# Editing a nanobody against a DUF4259 domain-containing protein

The starting design is a nanobody that sets all three binding loops (CDRs) against an acidic, largely helical face of its target, a DUF4259 domain-containing protein.

Target: MGAWGSGPFENDGAGDLIASIGHGDFTFESAEWAFEDDYLEVDGGQIAVALLELVLIVRADRKRDPAVEELALDAFADALTSERLTWLIEMVERTIASTDSELFELWDEQGPEELAAWRIPVVDGLEDLRVLSV

Starting nanobody: QVQLVESGGGLVQAGGSLRLSCAASGRTDDIKAIGWFRQAPGKERDIVAAIKLSRGSTYYADSVKGRFTISRDNAKNTVYLQMNSLKPEDTAVYYCNALQSFFFGARSLDSWGQGTQVTVSS

The two are predicted to dock like this:
């Protein structure tokens, strides 16, 4: 699954997102395209979790992960709208669901402790995102 | 290792149409999508359209939505870009490339073909 830990930026999908933002290439349209299919591929799930963490960093004073400490987030923050936050809530919900999420399936294959270590922080972050969405 | 060859460019009057072809050969194991890009003189390459190899979902840049259509013929291993209602600002060299992510950026693309010139006259 292109991951070296269970953290939001410890994977290839997050790396791709960070690179896109860093080059000034990121658009929500490209992220939305990742989720167009009914079955969510692992890269899509990784992108959803990484986006969640970035939103919490820019909107909820979450301490910056070292992986994104040098990343300029002003344009990303300026692009956040209520519609996009609602969309992200839905995509994170898809990611942590036990059906049609390749990322969930791969963590589940590691066993209940590994699944929980990945999933619980994401559930907690999702609750914070729901509070932010107006 | 995938090989991609662009063709189909030419000179056309504004309002006209062209169809570009991207013929693929070789291994596609690690490829998420095929994308069409364009580069006008003095500008960077920009994404135009993309199509997923798995399920066929498409992406279009705002500047071409409703005018361009990307499609795929699996039997021929070819991706097409149908360009309708062409404008002078569509003038560029057009390239296809393999995408290893859903973002149109720095991590997936380090080689490019010759491209195919599209020139739209007013």
């Amino acid at each position: 699954m292109g991951a070296w830990g269970s953290g939001p930026f410890e994977n290839d999908g997050a790396g791709d997102l960070i690179a896109s933002i860093g080059h000034g290439d990121f658009t929500f349209e490209s992220a939305e395209w990742a989720f167009e299919d009914d079955y969510l591929e692992v890269d899509g799930g990784q992108i959803a979790v990484a986006l969640l963490e970035l939103v919490l960093i820019v909107r909820a004073d979450r301490k910056r992960d070292p992986a994104v400490e040098e990343l300029a987030l002003d344009a990303f923050a300026d692009a956040l709208t209520s519609e996009r936050l609602t969309w992200l809530i839905e995509m994170v919900e898809r990611t942590i669901a036990s059906t049609d999420s390749e990322l969930f399936e791969l963590w589940d294959e590691q066993g209940p402790e590994e699944l929980a270590a990945w999933r619980i922080p994401v559930v907690d972050g999702l609750e914070d995102l729901r509070v932010l969405s107006v | 290792q995938v090989q991609l060859v662009e063709s189909g460019g030419g000179l056309v009057q504004a309002g006209g149409s062209l169809r570009l072809s991207c013929a693929a050969s070789g291994r596609t194991d690690d490829i998420k999508a095929i994308g069409w890009f364009r580069q006008a003189p003095g500008k960077e390459r920009d994404i135009v359209a993309a199509i997923k190899l798995s399920r066929g979902s498409t992406y279009y840049a705002d500047s071409v939505k409703g005018r361009f259509t990307i499609s795929r013929d699996n039997a021929k291993n070819t991706v097409y870009l149908q360009m309708n209602s062409l404008k002078p600002e569509d003038t560029a060299v057009y390239y296809c490339n393999a995408l290893q992510s859903f973002f149109f950026g720095a991590r997936s693309l380090d080689s490019w073909g010759q491209g195919t010139q599209v020139t739209v006259s007013s």

Numbering is sequential along each chain. In CDR3, binder Phe102, Phe103 and Phe104 lie against the target's helices, while CDR2 covers target Trp33 and reaches an acidic loop. All structures and outcomes here come from computation, not measurement.

## The CDR3 phenylalanines and their surroundings

Binder Lys32 forms a salt bridge with target Asp43, and binder Phe103 nestles among target Leu17, Phe26, Ala31 and Ile47. What does K32Y/F103Q do?

The design ranks far lower than the start, and no reliable pose emerges. Removing a charge pair and putting an amide in a hydrophobic patch could both contribute.

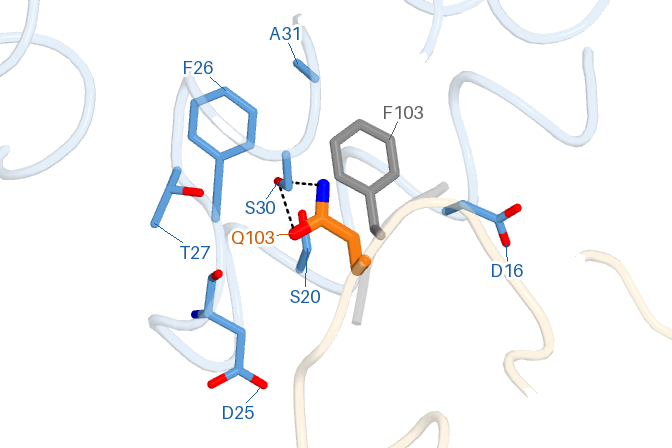
F103Q, with the old side chain gray, the new one orange, and target residues including Phe26 and Ala31 blue. These views use one predicted model apiece and draw its polar contacts as dashes; the text goes by what most predictions agree on, which may be fewer bonds.

Binder Tyr59 rests on target Glu29 and Trp33, and binder Ser101 on target Asp16. How does Y59S/S101N fare?

Predicted affinity decreases. Asn101 still meets Asp16, but Ser59 reaches only Trp33. Nearby CDR2 hydrogen bonds disappear, suggesting a less securely seated loop.

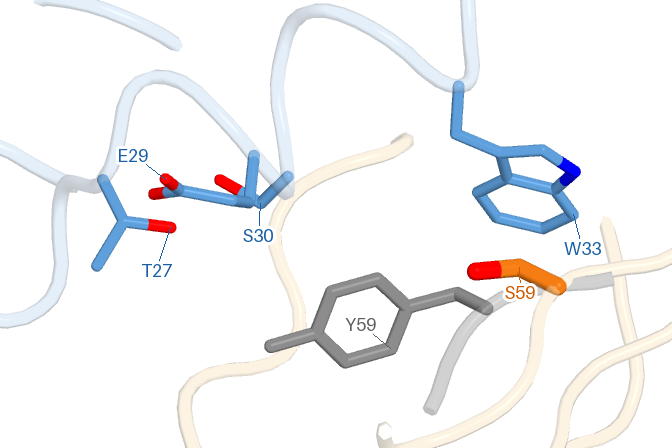
Y59S beside target Glu29 and Trp33.

What follows from I51P/F102L, when binder Ile51 only grazes target Trp33 and binder Phe102 lies against target Trp33, Ala34 and Asp43?

The predicted effect is strongly negative, and the binder cannot be placed with confidence. Proline may distort the backbone, and leucine may fill the ring's space poorly.

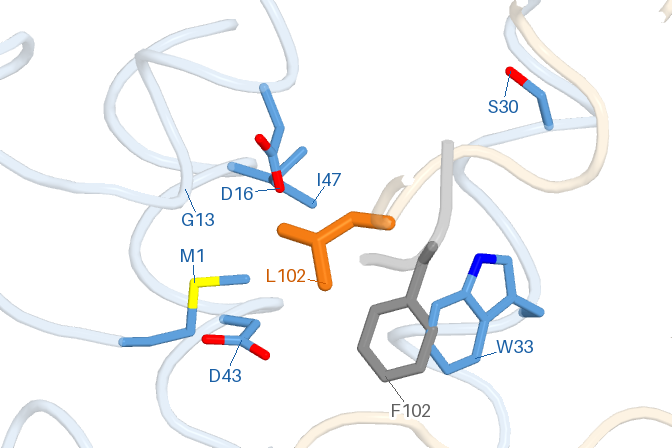
F102L near target Trp33, Asp43 and Ile47.

## CDR2, the acidic loop and the neighboring helices

Binder Ser54 hydrogen-bonds to target Glu41, while binder Tyr59 touches target Glu29 and Trp33. What happens with S54R/Y59K?

This design ranks higher and becomes the current lead. Arg54 forms salt bridges with target Glu41 and Glu102, and Lys59 pairs with target Glu36 while still touching Trp33. Both charges plausibly suit this acidic surface, though their contributions cannot be separated.

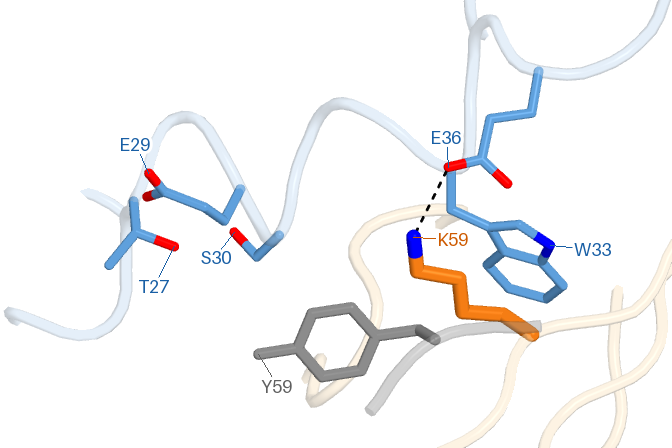
Y59K beside target Trp33 and Glu36.

Binder Arg54 now holds those bridges, and binder Phe104 leans on target Trp33 while making a backbone hydrogen bond to target Ser30. Where does R54S/F104P rank?

It ranks far lower. Ser54 offers just a hydrogen bond to Glu41, and Pro104 merely brushes target Asp25. Proline has neither an aromatic ring nor a backbone NH, which probably compounds the loss of charge.

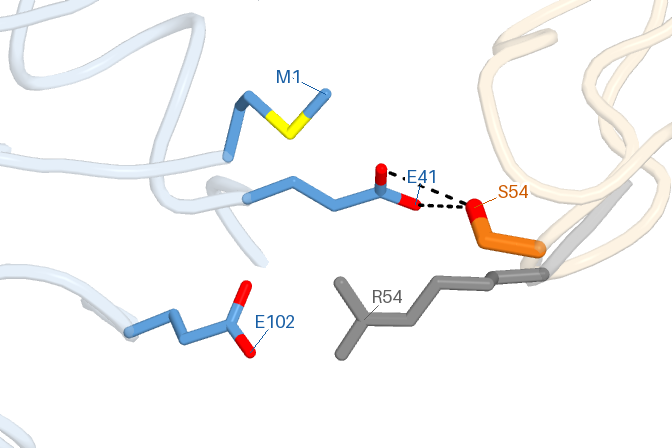
R54S near target Glu41 and Glu102.

Binder Lys59 meets target Trp33 and Glu36, and binder Phe103 fills the hydrophobic patch. What does K59Y/F103L change?

Predicted affinity stays about level, and the current lead is kept. Tyr59 gives up the salt bridge but touches target Ser30 and Trp33. Leu103 retains most of the patch, and added CDR2 hydrogen bonds may offset the losses.

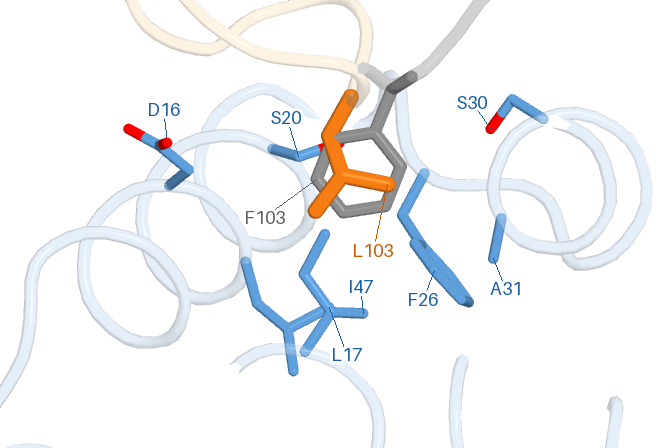
F103L among target Leu17, Phe26 and Ile47.

What about S57T/Q100K, given that binder Ser57 hydrogen-bonds to target Asp37 and binder Gln100 scarcely reaches target Asp16?

The pair is predicted to strengthen binding, and both edits join the current lead. Thr57 keeps the hydrogen bond and adds packing against target Glu36, while binder Arg55 replaces binder Lys52 as Asp37's salt-bridge partner. Lys100 remains peripheral. The extra methyl group, longer-range charge attraction or both may help.

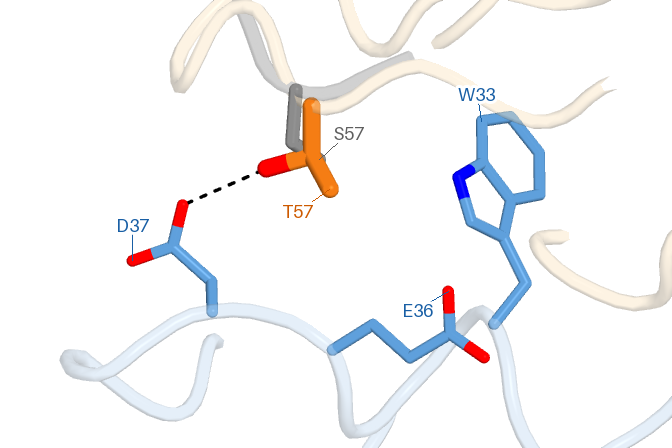
S57T beside target Glu36 and Asp37.

Binder Thr57 now touches target Glu36 and Asp37, and binder Phe103 still occupies its patch. How does T57S/F103W compare?

The predicted effect is negative. Ser57 loses Glu36, and Trp103 touches target Ser20 but no longer Ile47. The larger ring may fit less well, although the lost CDR2 packing could also matter.

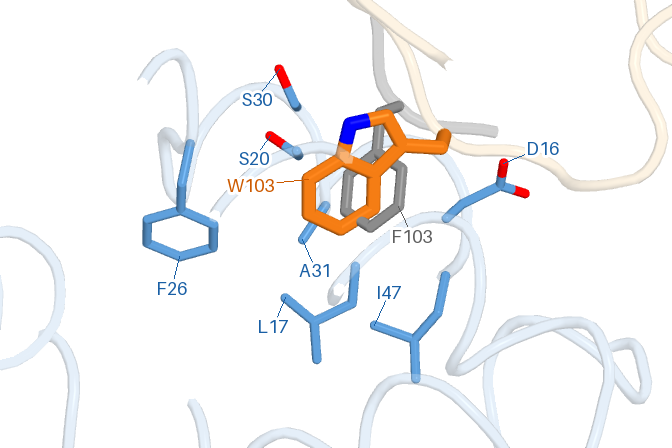
F103W among target Ser20, Phe26 and Ile47.

Binder Arg54 bridges target Glu41 and Glu102, whereas binder Lys100 only skims target Asp16. What is the effect of R54K/K100Y?

The design ranks lower. Lys54 hardly reaches either glutamate, and Tyr100 stays marginal. Arginine's longer reach and broad charged tip may be needed at 54, but this round also removes a charge at 100.

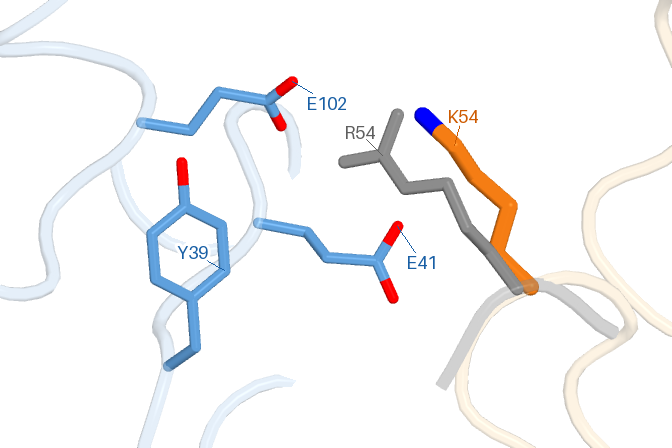
R54K near target Tyr39, Glu41 and Glu102.

With binder Arg54 on those glutamates and binder Phe103 in the patch, what comes of R54W/F103G?

Predicted affinity decreases sharply. Trp54 finds no lasting partner, and Gly103 only grazes target Ser30, Trp33 and Ala34. The likely cost is losing charge pairing and hydrophobic burial together.

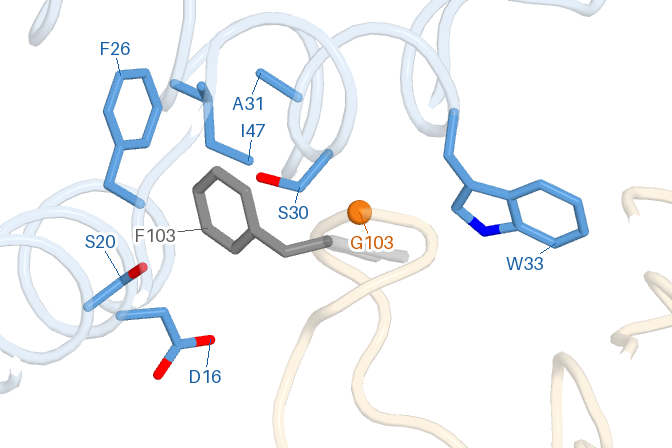
F103G near target Phe26, Ala31 and Ile47.

Binder Ala50 sits against target Trp33, and binder Phe103 against the patch. How does A50T/F103W turn out?

It ranks far lower. Trp103 still covers the patch, but the pose shifts, Thr50 nearly loses Trp33, and binder Arg54 loses its salt bridges. Added bulk at either site may push the binder out of alignment.

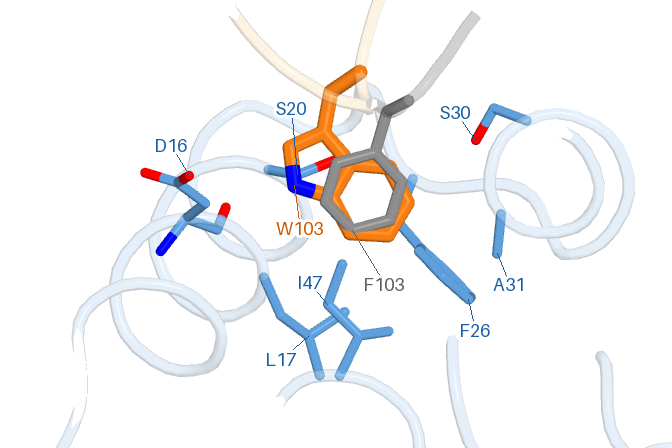
F103W among target Leu17, Phe26 and Ile47.

Binder Lys59 now packs against target Trp33 and Glu36, pairing with the latter, and binder Phe103 remains in the patch. What does K59Y/F103L do in this background?

It is predicted to weaken binding. Tyr59 lies on target Glu29, Ser30 and Trp33, and Leu103 keeps most of the patch. Binder Arg54 also loses its bridge to target Glu102, which may explain why a previously neutral pair now carries a cost.

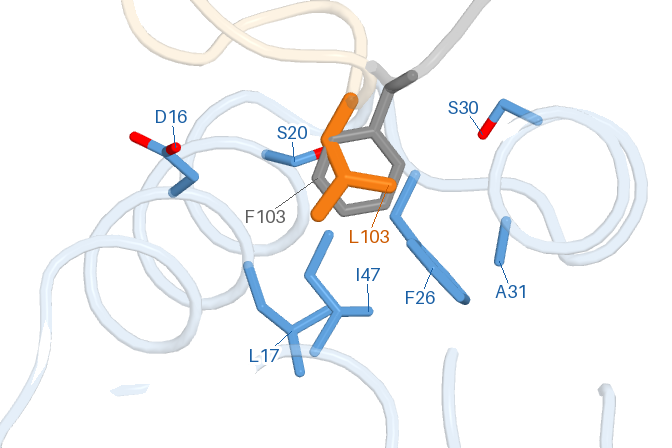
F103L among target Phe26, Ser30 and Ile47.

## Around target Trp33 and the interface rim

Binder Leu99 and Phe104 both touch target Trp33, and Phe104's backbone bonds to that of target Ser30. What results from L99M/F104S?

The predicted effect is large and negative. Met99 makes only glancing contact with Trp33, and Ser104 has no stable partner, suggesting that the target's indole ring needs hydrophobic cover.

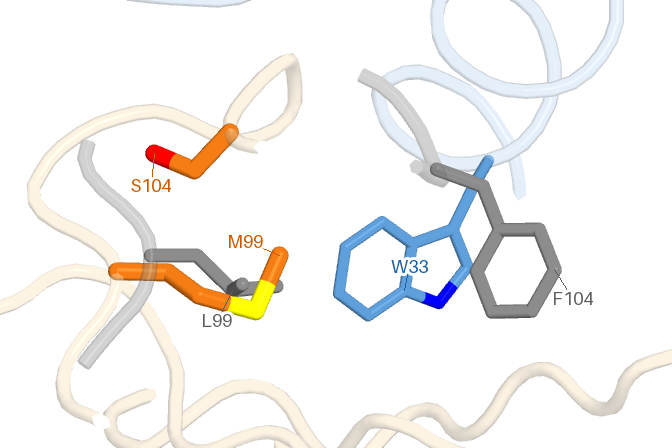
L99M/F104S around target Trp33, with the old binder laid onto the new pose.

Binder Thr58 lightly brushes target Trp33 and Glu36, and binder Ser108 makes no consistent contact. Where does T58E/S108G land?

Predicted affinity increases, making this the current lead. Glu58 only skims Trp33 and Gly108 has no steady partner, so their own contacts do not explain the gain. Binder Arg107 gains a hydrogen bond to target His23 and a salt bridge to target Asp25, perhaps because the adjacent glycine lets CDR3 settle differently.

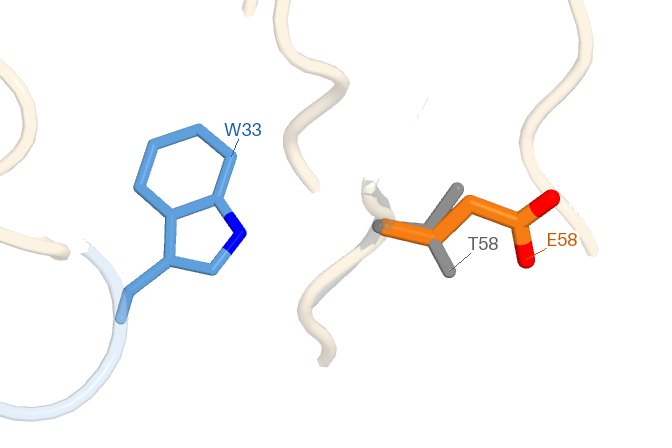
T58E near target Trp33.

Binder Lys52 lies along target Trp33 and hydrogen-bonds to its backbone, while binder Phe103 fills the patch. What does K52Y/F103H do?

The design ranks far lower, with no dependable pose to inspect. Tyrosine may crowd Trp33, and histidine may be too polar for the patch.

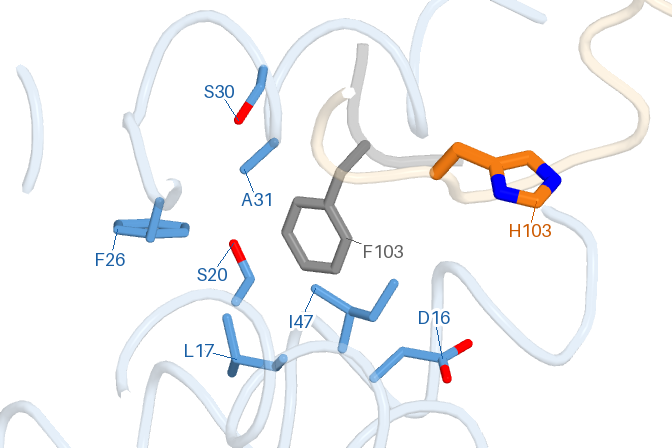
F103H among target Leu17, Phe26 and Ile47.

Binder Lys32 pairs with target Asp43, and binder Thr57 contacts target Trp33, Glu36 and Asp37. How does K32S/T57E fare?

It is predicted to weaken binding greatly, and the pose is uncertain. Serine cannot form the salt bridge, and glutamate is probably repelled by the acidic loop.

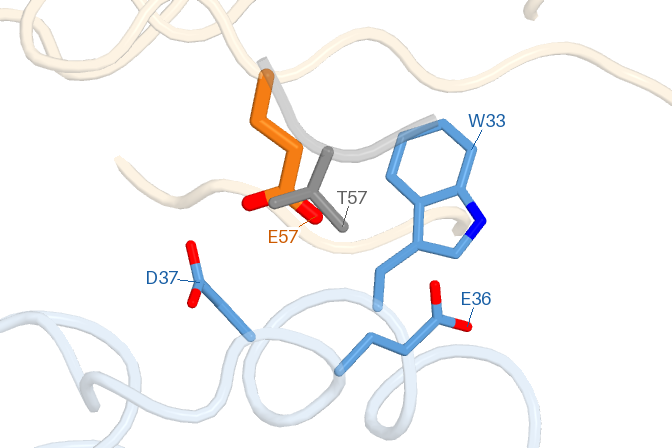
T57E beside target Glu36 and Asp37.

What happens with K52L/F102N, when binder Lys52 bonds to target Trp33 and binder Phe102 spans target Trp33, Ala34, Glu41 and Asp43?

Predicted affinity decreases steeply. Leu52 touches Trp33 without the hydrogen bond, and Asn102 retains only Ala34. Either loss could account for the drop.

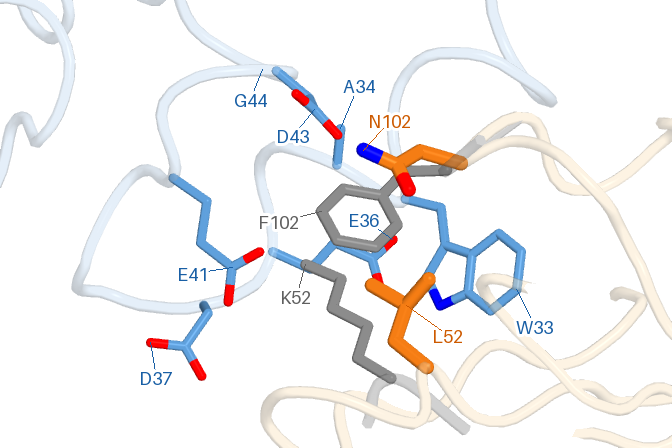
K52L/F102N near target Trp33, Ala34, Glu41 and Asp43.

## The whole interface

The best design overall carries S54R/S57T/T58E/Y59K/Q100K/S108G. It ranks far higher than the start and has a confidently predicted interface.

Final nanobody: QVQLVESGGGLVQAGGSLRLSCAASGRTDDIKAIGWFRQAPGKERDIVAAIKLRRGTEKYADSVKGRFTISRDNAKNTVYLQMNSLKPEDTAVYYCNALKSFFFGARGLDSWGQGTQVTVSS

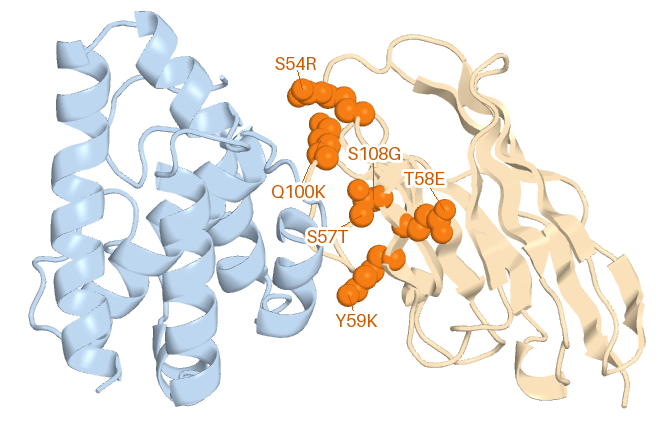
The final complex, with the target pale blue, the binder pale orange and side chains that differ from the start as orange spheres.

The predictions favor a hydrophobic center bordered by positive charge, although paired edits leave individual preferences inferred. Binder Phe103 fills the patch formed by target Leu17, Phe26, Ala31 and Ile47, where leucine is at best tolerated. Binder Phe102, Phe104, Leu99 and the small Ala50 surround target Trp33, whose backbone accepts a hydrogen bond from binder Lys52.

At the border, they favor long basic side chains: binder Lys32 for target Asp43, Arg54 for Glu41 and Glu102, Arg55 for Asp37, Lys59 for Glu36, and Arg107 for Asp25. A small hydroxyl-bearing residue suits binder position 57, and flexibility may help at 108.

They disfavor small or polar replacements for the CDR3 phenylalanines, extra bulk at 50 or 103, proline at 51 or 104, an acid at 57, and the loss of binder Lys32, Lys52 or Arg54.